Mutating a minibinder against a ferroxidase

The target is a ferroxidase from a bilaterian animal, or possibly one domain of it. The binding site lies across several of its strands and the adjoining loops.

Target sequence: MFMIPVQLYEKVCGETMENLCETIEHLLEEKYPSEFDVSLSNGVLTIQLGQYGTYVINKQTPNRQIWLSSPVSGPKRYDYSNGHWVYSHDKTCLDELLSKEFSNILNQSVTIVSLPFCES

Starting minibinder, 76 residues: PPGAKVMEGDDGLLQLIVTVTPKELEELRELVKKHIPDDIFVHFKKGKVIMLVDKEKEEYVEKLLRMVRYVRKEFQ

Here is the predicted structure of the unmutated complex.
Amino acid sequence: MFMIPVQLYEKVCGETMENLCETIEHLLEEKYPSEFDVSLSNGVLTIQLGQYGTYVINKQTPNRQIWLSSPVSGPKRYDYSNGHWVYSHDKTCLDELLSKEFSNILNQSVTIVSLPFCES
Amino acid sequence: PPGAKVMEGDDGLLQLIVTVTPKELEELRELVKKHIPDDIFVHFKKGKVIMLVDKEKEEYVEKLLRMVRYVRKEFQ
Repeated sequence: MFMIPVQLYEKVCGETMENLCETIEHLLEEKYPSEFDVSLSNGVLTIQLGQYGTYVINKQTPNRQIWLSSPVSGPKRYDYSNGHWVYSHDKTCLDELLSKEFSNILNQSVTIVSLPFCES
Repeated sequence: PPGAKVMEGDDGLLQLIVTVTPKELEELRELVKKHIPDDIFVHFKKGKVIMLVDKEKEEYVEKLLRMVRYVRKEFQ
């Protein structure tokens, strides 16, 4: 199956974007309250990390995808599969990439979970 | 142009990030509205303009880069 139904996409993408925004907002407010910014508007999540750059995570409904602009690893498109957003090129998940890159940038262990019911 | 970075992902997605002044951002917003199709992702945020496109549409990366050069040359 190449594409999920649009109603499922809208639900899981919407939940993903809201959860990422809330999680990252709390992370940055607790540890870096004045320096960084997170905003979600019109299906675009923008994460400004000052000198480390800007992440953009955006809804791409025609493809049923989430597109990532990472200042570190470059652009990636993610497909929804079995409760995860998966980068088909190497099968890595969006959560894993964000956790790894944010941990490195913030020099501490960071775990980012985008969907609350996809825990093992 | 200075402050512009282009990256290509392993899946054929292109990323252009340009660091811009507030005046440049205002001018670029108008040029993008006039000359870039609405279905091309261009995001305007404080100090940045970000474009994401399929490699098939890389002409719009070059077009945005030309707009940056134009705006900077015109208003220096």

All structures and effects on binding described here are computed, not measured in a laboratory. Each design is made from, and compared with, the best one so far, called the template. Mutations always refer to the binder.

1. The binder's loop residue D11 forms a salt bridge and backbone hydrogen bonds with target R77 and rests against target Y87. With D11V, is binding tightened or loosened? Loosened, the prediction suggests. Valine still touches both residues and keeps one backbone bond, but it cannot pair with the arginine's positive charge, which probably explains the loss.

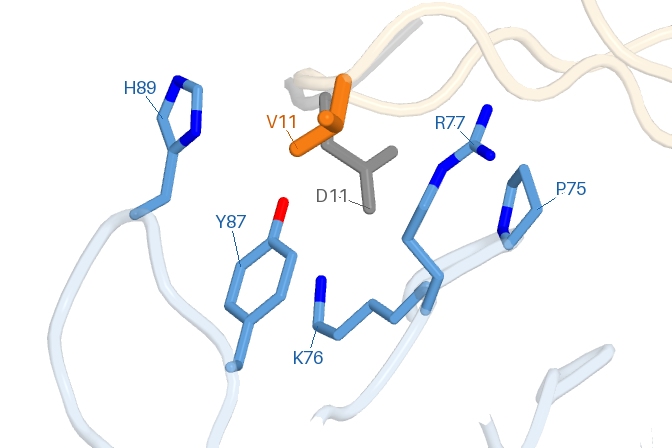
D11V near target R77 and Y87, with the old side chain gray, the new one orange and target residues blue. These views use one predicted model apiece and draw its polar contacts as dashes; only those that persist from model to model count as bonds in the text.

2. Binder L52, on the fourth strand, lies against target W67 and S69. How would L52K change the interaction? It is predicted to weaken it greatly. No reliable bound arrangement emerges, so the new contacts are unknown. A plausible cause is the cost of burying a charge where leucine covered the tryptophan.

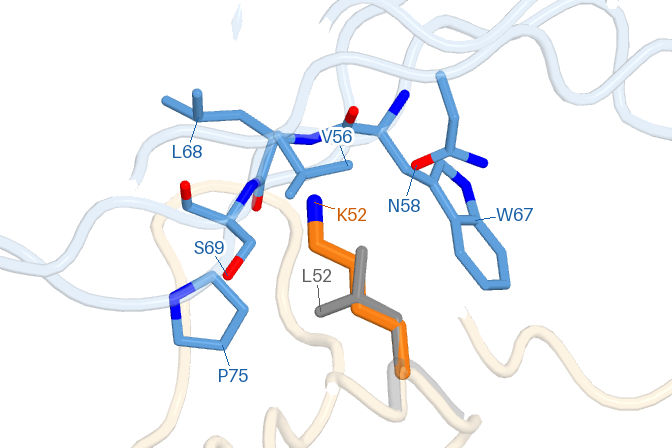
L52K laid onto the earlier design's pose, near target V56, W67 and S69.

3. Binder F41 covers target V44, V56 and N58, while binder L52 meets target W67 and S69. If only improvements are worth keeping, does F41Q+L52Q qualify? It doesn't; predicted binding goes down. Q41 hydrogen-bonds to target N58 and Q60, and Q52 still touches target W67. The new polar bonds seem not to repay the lost nonpolar packing, though neither mutation can be blamed alone.

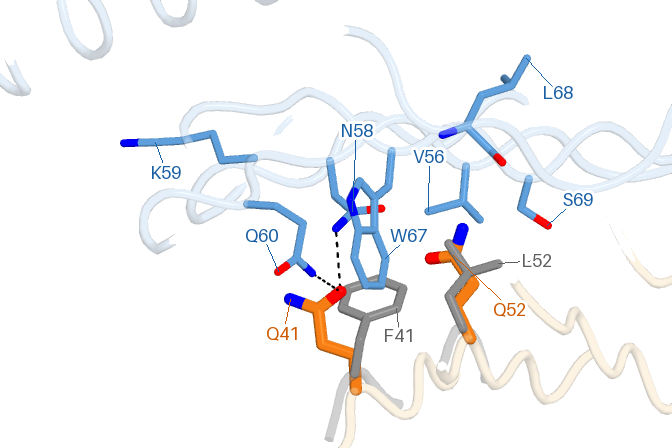
F41Q+L52Q near target V56, N58, Q60 and W67.

4. D11W replaces the aspartate paired with target R77. How does it fare against the template? It fares far worse in the prediction, with no dependable placement of the binder. Tryptophan removes the charge and may also be too bulky for the space beside target R77 and Y87.

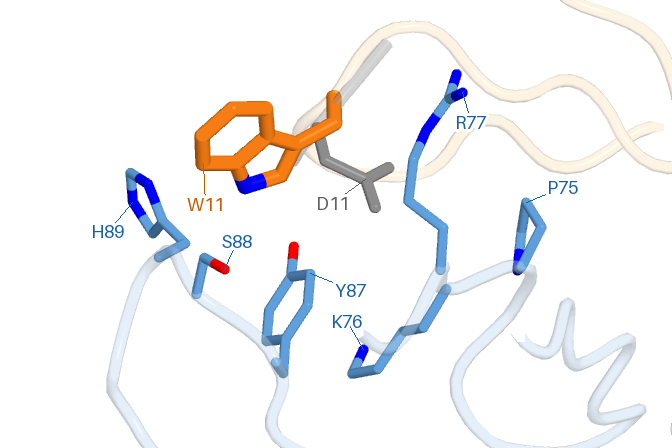
D11W near target R77, Y87 and H89.

5. With D11Y, at the same contact with target R77 and Y87, is binding tightened or loosened? Greatly loosened, by the look of the model. The binder's position is again uncertain. Tyrosine's hydroxyl is presumably no substitute for a negative charge, and its ring may crowd the site.

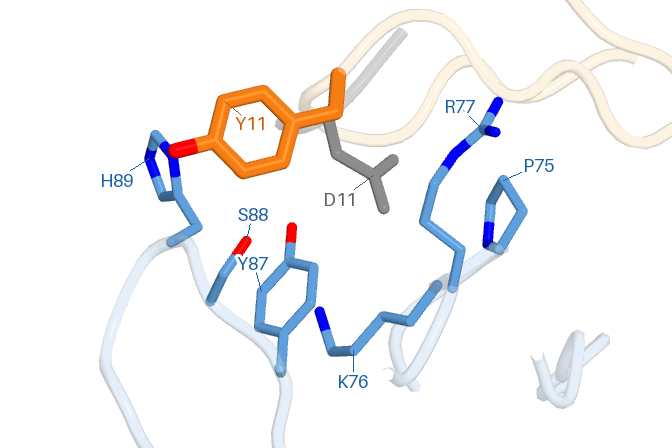
D11Y near target R77, Y87 and H89.

6. Binder Q15, on the second strand, hydrogen-bonds to target S69 and the backbone of target S70, while binder D11 pairs with target R77. How would D11H+Q15M change the interaction? It would be expected to weaken it sharply. The complex is too uncertain to read contacts from. Losing the acid fits the earlier results, but methionine's inability to replace the glutamine's bonds could also contribute.

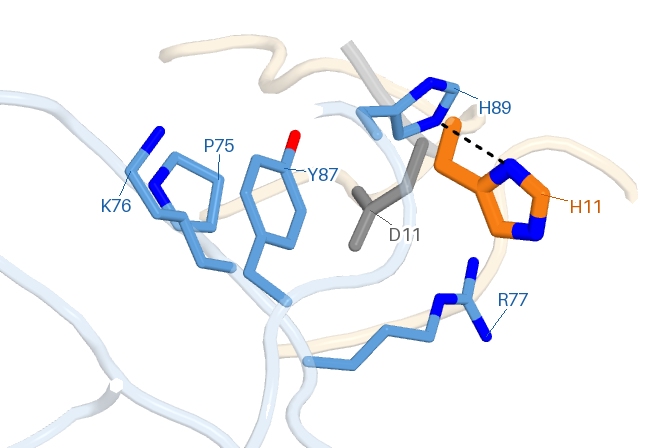
D11H near target R77, Y87 and H89.

7. The binder's loop residue D10 touches target H89 and bonds through its backbone to target Y87. Does D10E qualify as an improvement? It doesn't; predicted binding is about flat. Glutamate also touches H89 and hydrogen-bonds to Y87, so the extra length seems to add little.

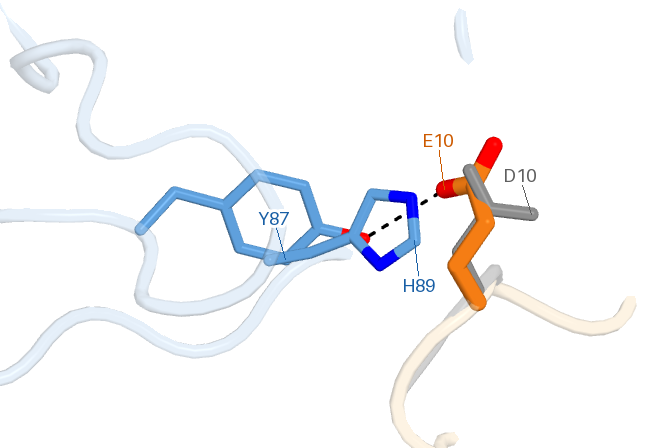
D10E beside target Y87 and H89.

8. Binder Q15 bonds to target S69 and S70, and binder D54 forms a salt bridge with target R77. How does Q15V+D54W fare against the template? It is predicted to fare worse. V15 rests on target S69 and P75, and W54 on target W67 and R77. Both trade polar interactions for packing, apparently a poor exchange, although their separate effects are unknown.

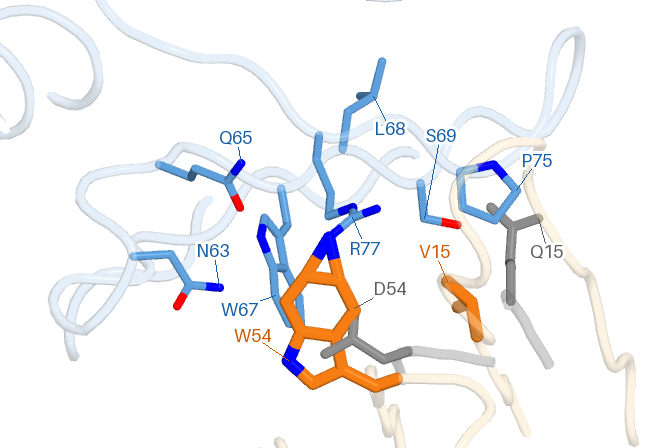
Q15V+D54W near target W67, S69, P75 and R77.

9. On the binder's fourth strand, I50 touches target V56, and L52 touches target W67 and S69. With I50T+L52F, is binding tightened or loosened? Loosened, as modelled. F52 additionally reaches target N58 and L68, but T50 only grazes target V56, and binder D11 and Q15 each lose a bond to the target's backbone. The smaller threonine may leave a gap, or the larger ring may shift the binder.

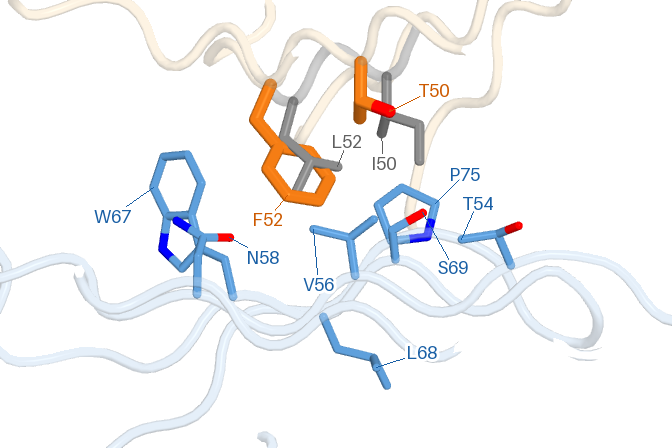
I50T+L52F near target V56, N58, W67 and S69.

10. Binder F41 sits in a loop over target V44, V56 and N58. How would F41L change the interaction? It is predicted to strengthen it, and this design becomes the template. Leucine lies against target N58 and W67, while binder H43 moves its hydrogen bond from target T46 to N58 and binder K45 bonds to T46 instead. A smaller side chain that is still nonpolar may let this region settle more comfortably.

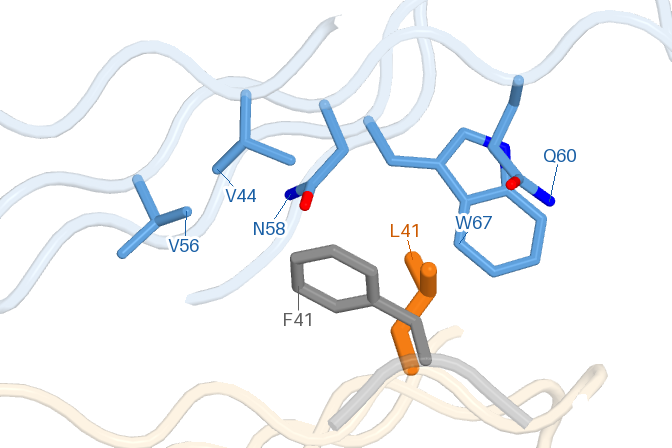
F41L near target V44, V56, N58 and W67.

11. Binder D54, on the fourth strand, pairs with target R77. Does D54E earn a place by improving binding? It does; predicted binding goes up, and the mutation joins the template. Glutamate keeps the salt bridge and also reaches target W67, probably thanks to its extra carbon. The gain comes even though binder D11 loses its own salt bridge to R77 in this model.

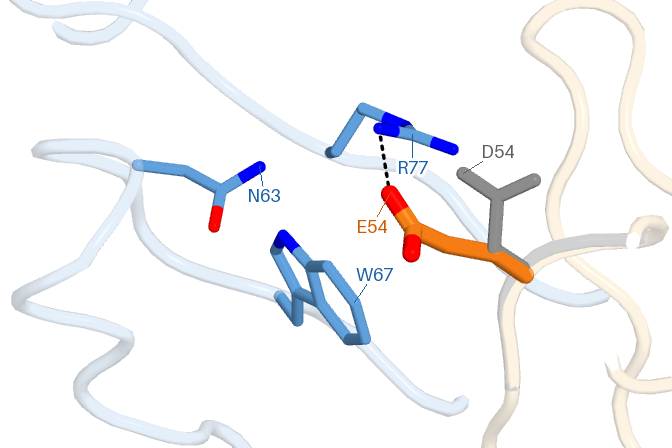
D54E near target N63, W67 and R77.

12. Binder G9 only brushes target P75, and binder K48 has no lasting contact with the target. How does G9S+K48E fare against the template? It fares better in the prediction, and both mutations are carried forward. S9 rests against target P75, E48 hydrogen-bonds to target T54, and the salt bridge from binder D11 to target R77 returns. Either new contact, or both, could account for the gain.

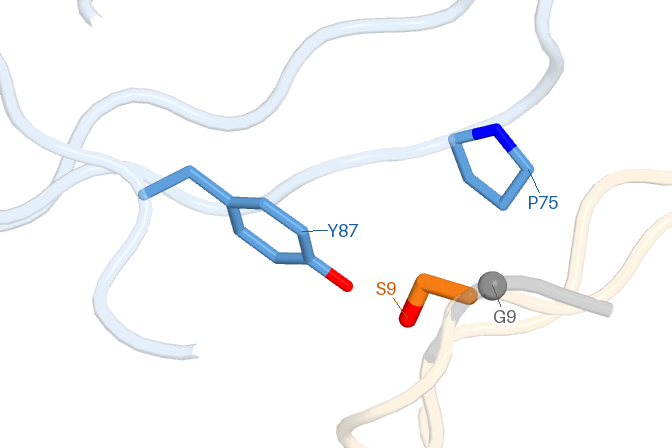
G9S near target P75 and Y87.

13. In the new template, D11 pairs with target R77 and leans on target Y87. With D11E, is binding tightened or loosened? Seemingly neither, as computed, so D11 stays. Glutamate keeps the salt bridge and adds hydrogen bonds to Y87 and the R77 backbone. The negative charge appears to matter more than the length of the acid.

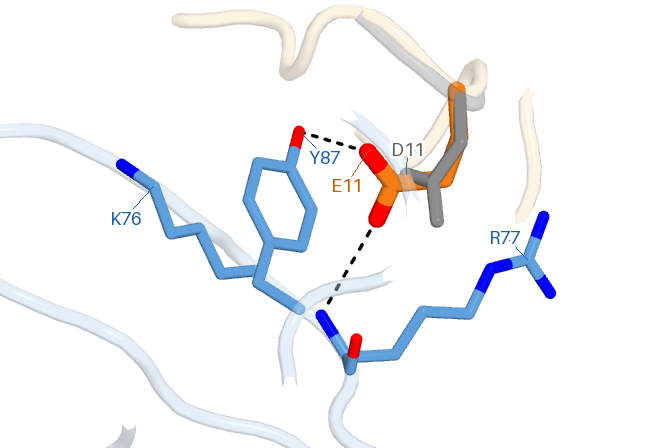
D11E near target K76, R77 and Y87.

14. Binder G3, in a loop, and E62, in the binder's second helix, make no consistent contact with the target. How would G3E+E62K change the interaction? It is predicted to weaken it severely. Neither new residue engages the target, yet binder K45 and E48 lose their hydrogen bonds to target T46 and T54. The contacts hardly explain so large a drop; an effect on the binder's own shape is one possibility.

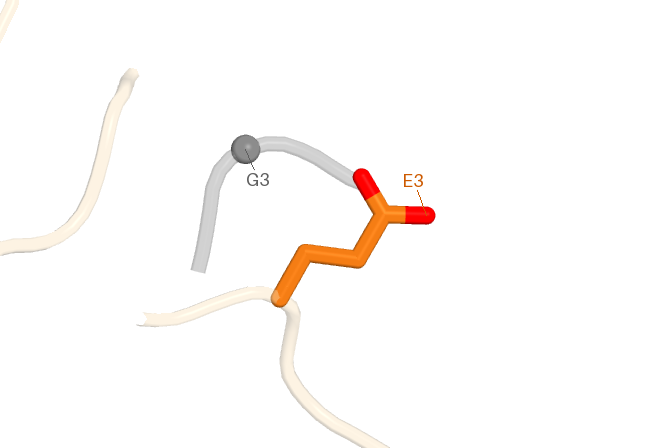
G3E, with the old binder laid onto the new pose and no target residue close enough to draw.

15. D11Q puts an amide in place of the acid that pairs with target R77. Does it count as an improvement? It doesn't; computed binding goes down. Glutamine still lies against target R77 and Y87 and adds hydrogen bonds to the R77 backbone and target S88, but it forms no salt bridge. Since the similarly sized glutamate is tolerated, the missing charge is the likely cause.

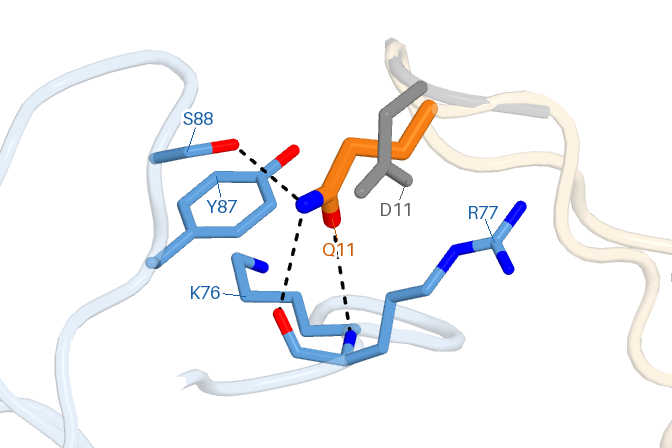
D11Q near target R77, Y87 and S88.

16. Binder Q15 bonds to target S69 and S70 and lies along target G74 and P75. How does Q15N fare against the template? About equally, by prediction, so Q15 stays. Asparagine loses the bond to the S70 backbone but keeps the one to S69 and still touches G74 and P75, which apparently suffices.

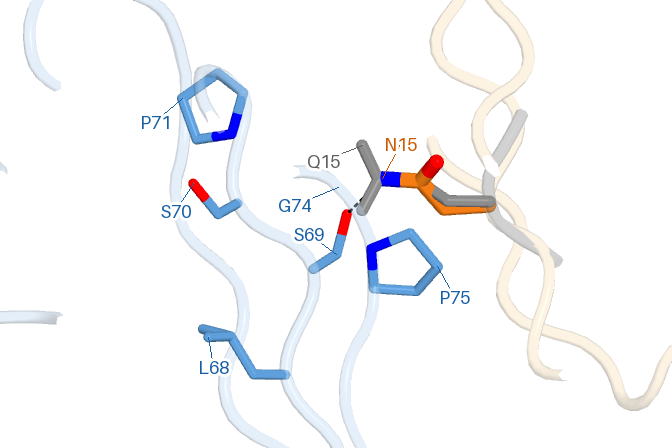
Q15N near target S69, S70, G74 and P75.

17. Binder L64, in the second helix, has no regular partner on the target. With L64V, is binding tightened or loosened? Neither, by the look of the model. Valine makes no steady contact either, and binder Q15 merely loses its packing against target S69. A conservative swap outside the interface seems to matter little here.

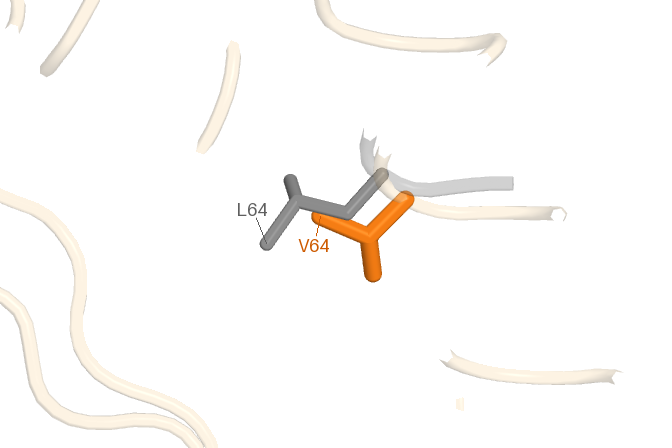
L64V, with no target residue close enough to draw.

18. Binder M7 rests on target S73 and G74, and binder K45 hydrogen-bonds to target T46. How would M7R+K45A change the interaction? It likely wouldn't, according to the prediction. R7 bonds to the backbone of target S70 and P71, and A45 touches target Q48 and T54. The T46 bond is gone, however, as is the one from binder H43 to target N58. Gains and losses may cancel, or both mutations may be neutral.

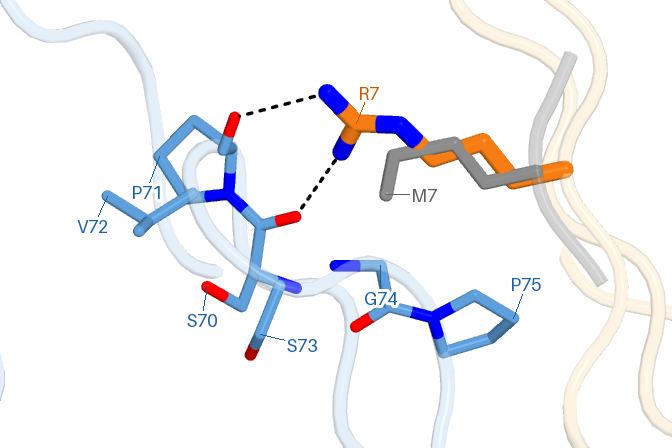
M7R near target S70, P71, S73 and G74.

19. Binder D10 still touches target H89 and bonds through its backbone to target Y87. Does D10E qualify as an improvement on the present template? It doesn't; expected binding is essentially flat. Glutamate keeps both contacts, probably because a backbone bond depends little on side-chain length.

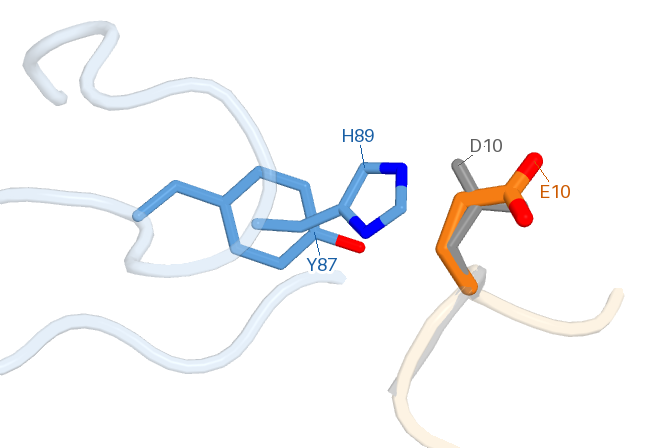
D10E beside target Y87 and H89.

The best design overall is design 12, which carries G9S+F41L+K48E+D54E. It is predicted to bind far better than the starting minibinder, and its interface is modelled with confidence.

Final sequence: PPGAKVMESDDGLLQLIVTVTPKELEELRELVKKHIPDDILVHFKKGEVIMLVEKEKEEYVEKLLRMVRYVRKEFQ

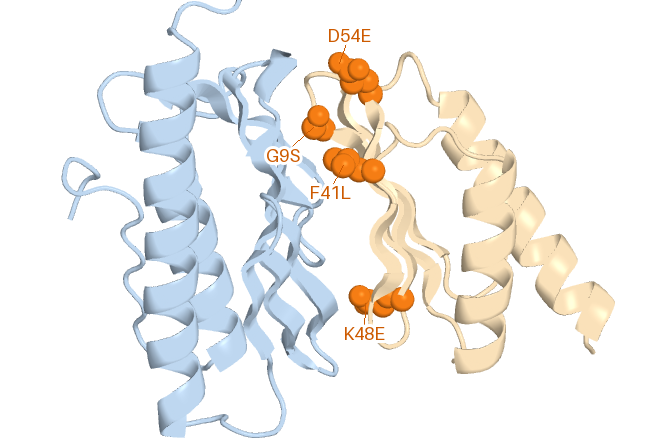
The whole final complex, with the target pale blue, the binder pale orange and the side chains that differ from the start as orange spheres.

The predictions favor acidic side chains around target R77. At binder position 11, aspartate and glutamate do about equally well, while valine and glutamine do worse and tryptophan and tyrosine far worse. At binder position 54, glutamate is preferred to aspartate, probably because it also reaches target W67. Either acid serves at binder position 10.

Around target W67, they favor nonpolar side chains of moderate size. Leucine beats phenylalanine at binder position 41, and every design that replaces binder L52 loses ground, though only lysine is tested alone. Binder L13 also lies against this patch, and binder H43 against target V44 and V56, but neither is varied.

Toward the edges, the favored designs have an amide at binder position 15 to bond with target S69, and binder S9 and E48 together to reach target P75 and T54. The predictions argue against removing the charge at binder position 11, putting lysine at 52, or assuming that extra contacts mean tighter binding. They also call for care outside the interface, where G3E+E62K is very costly.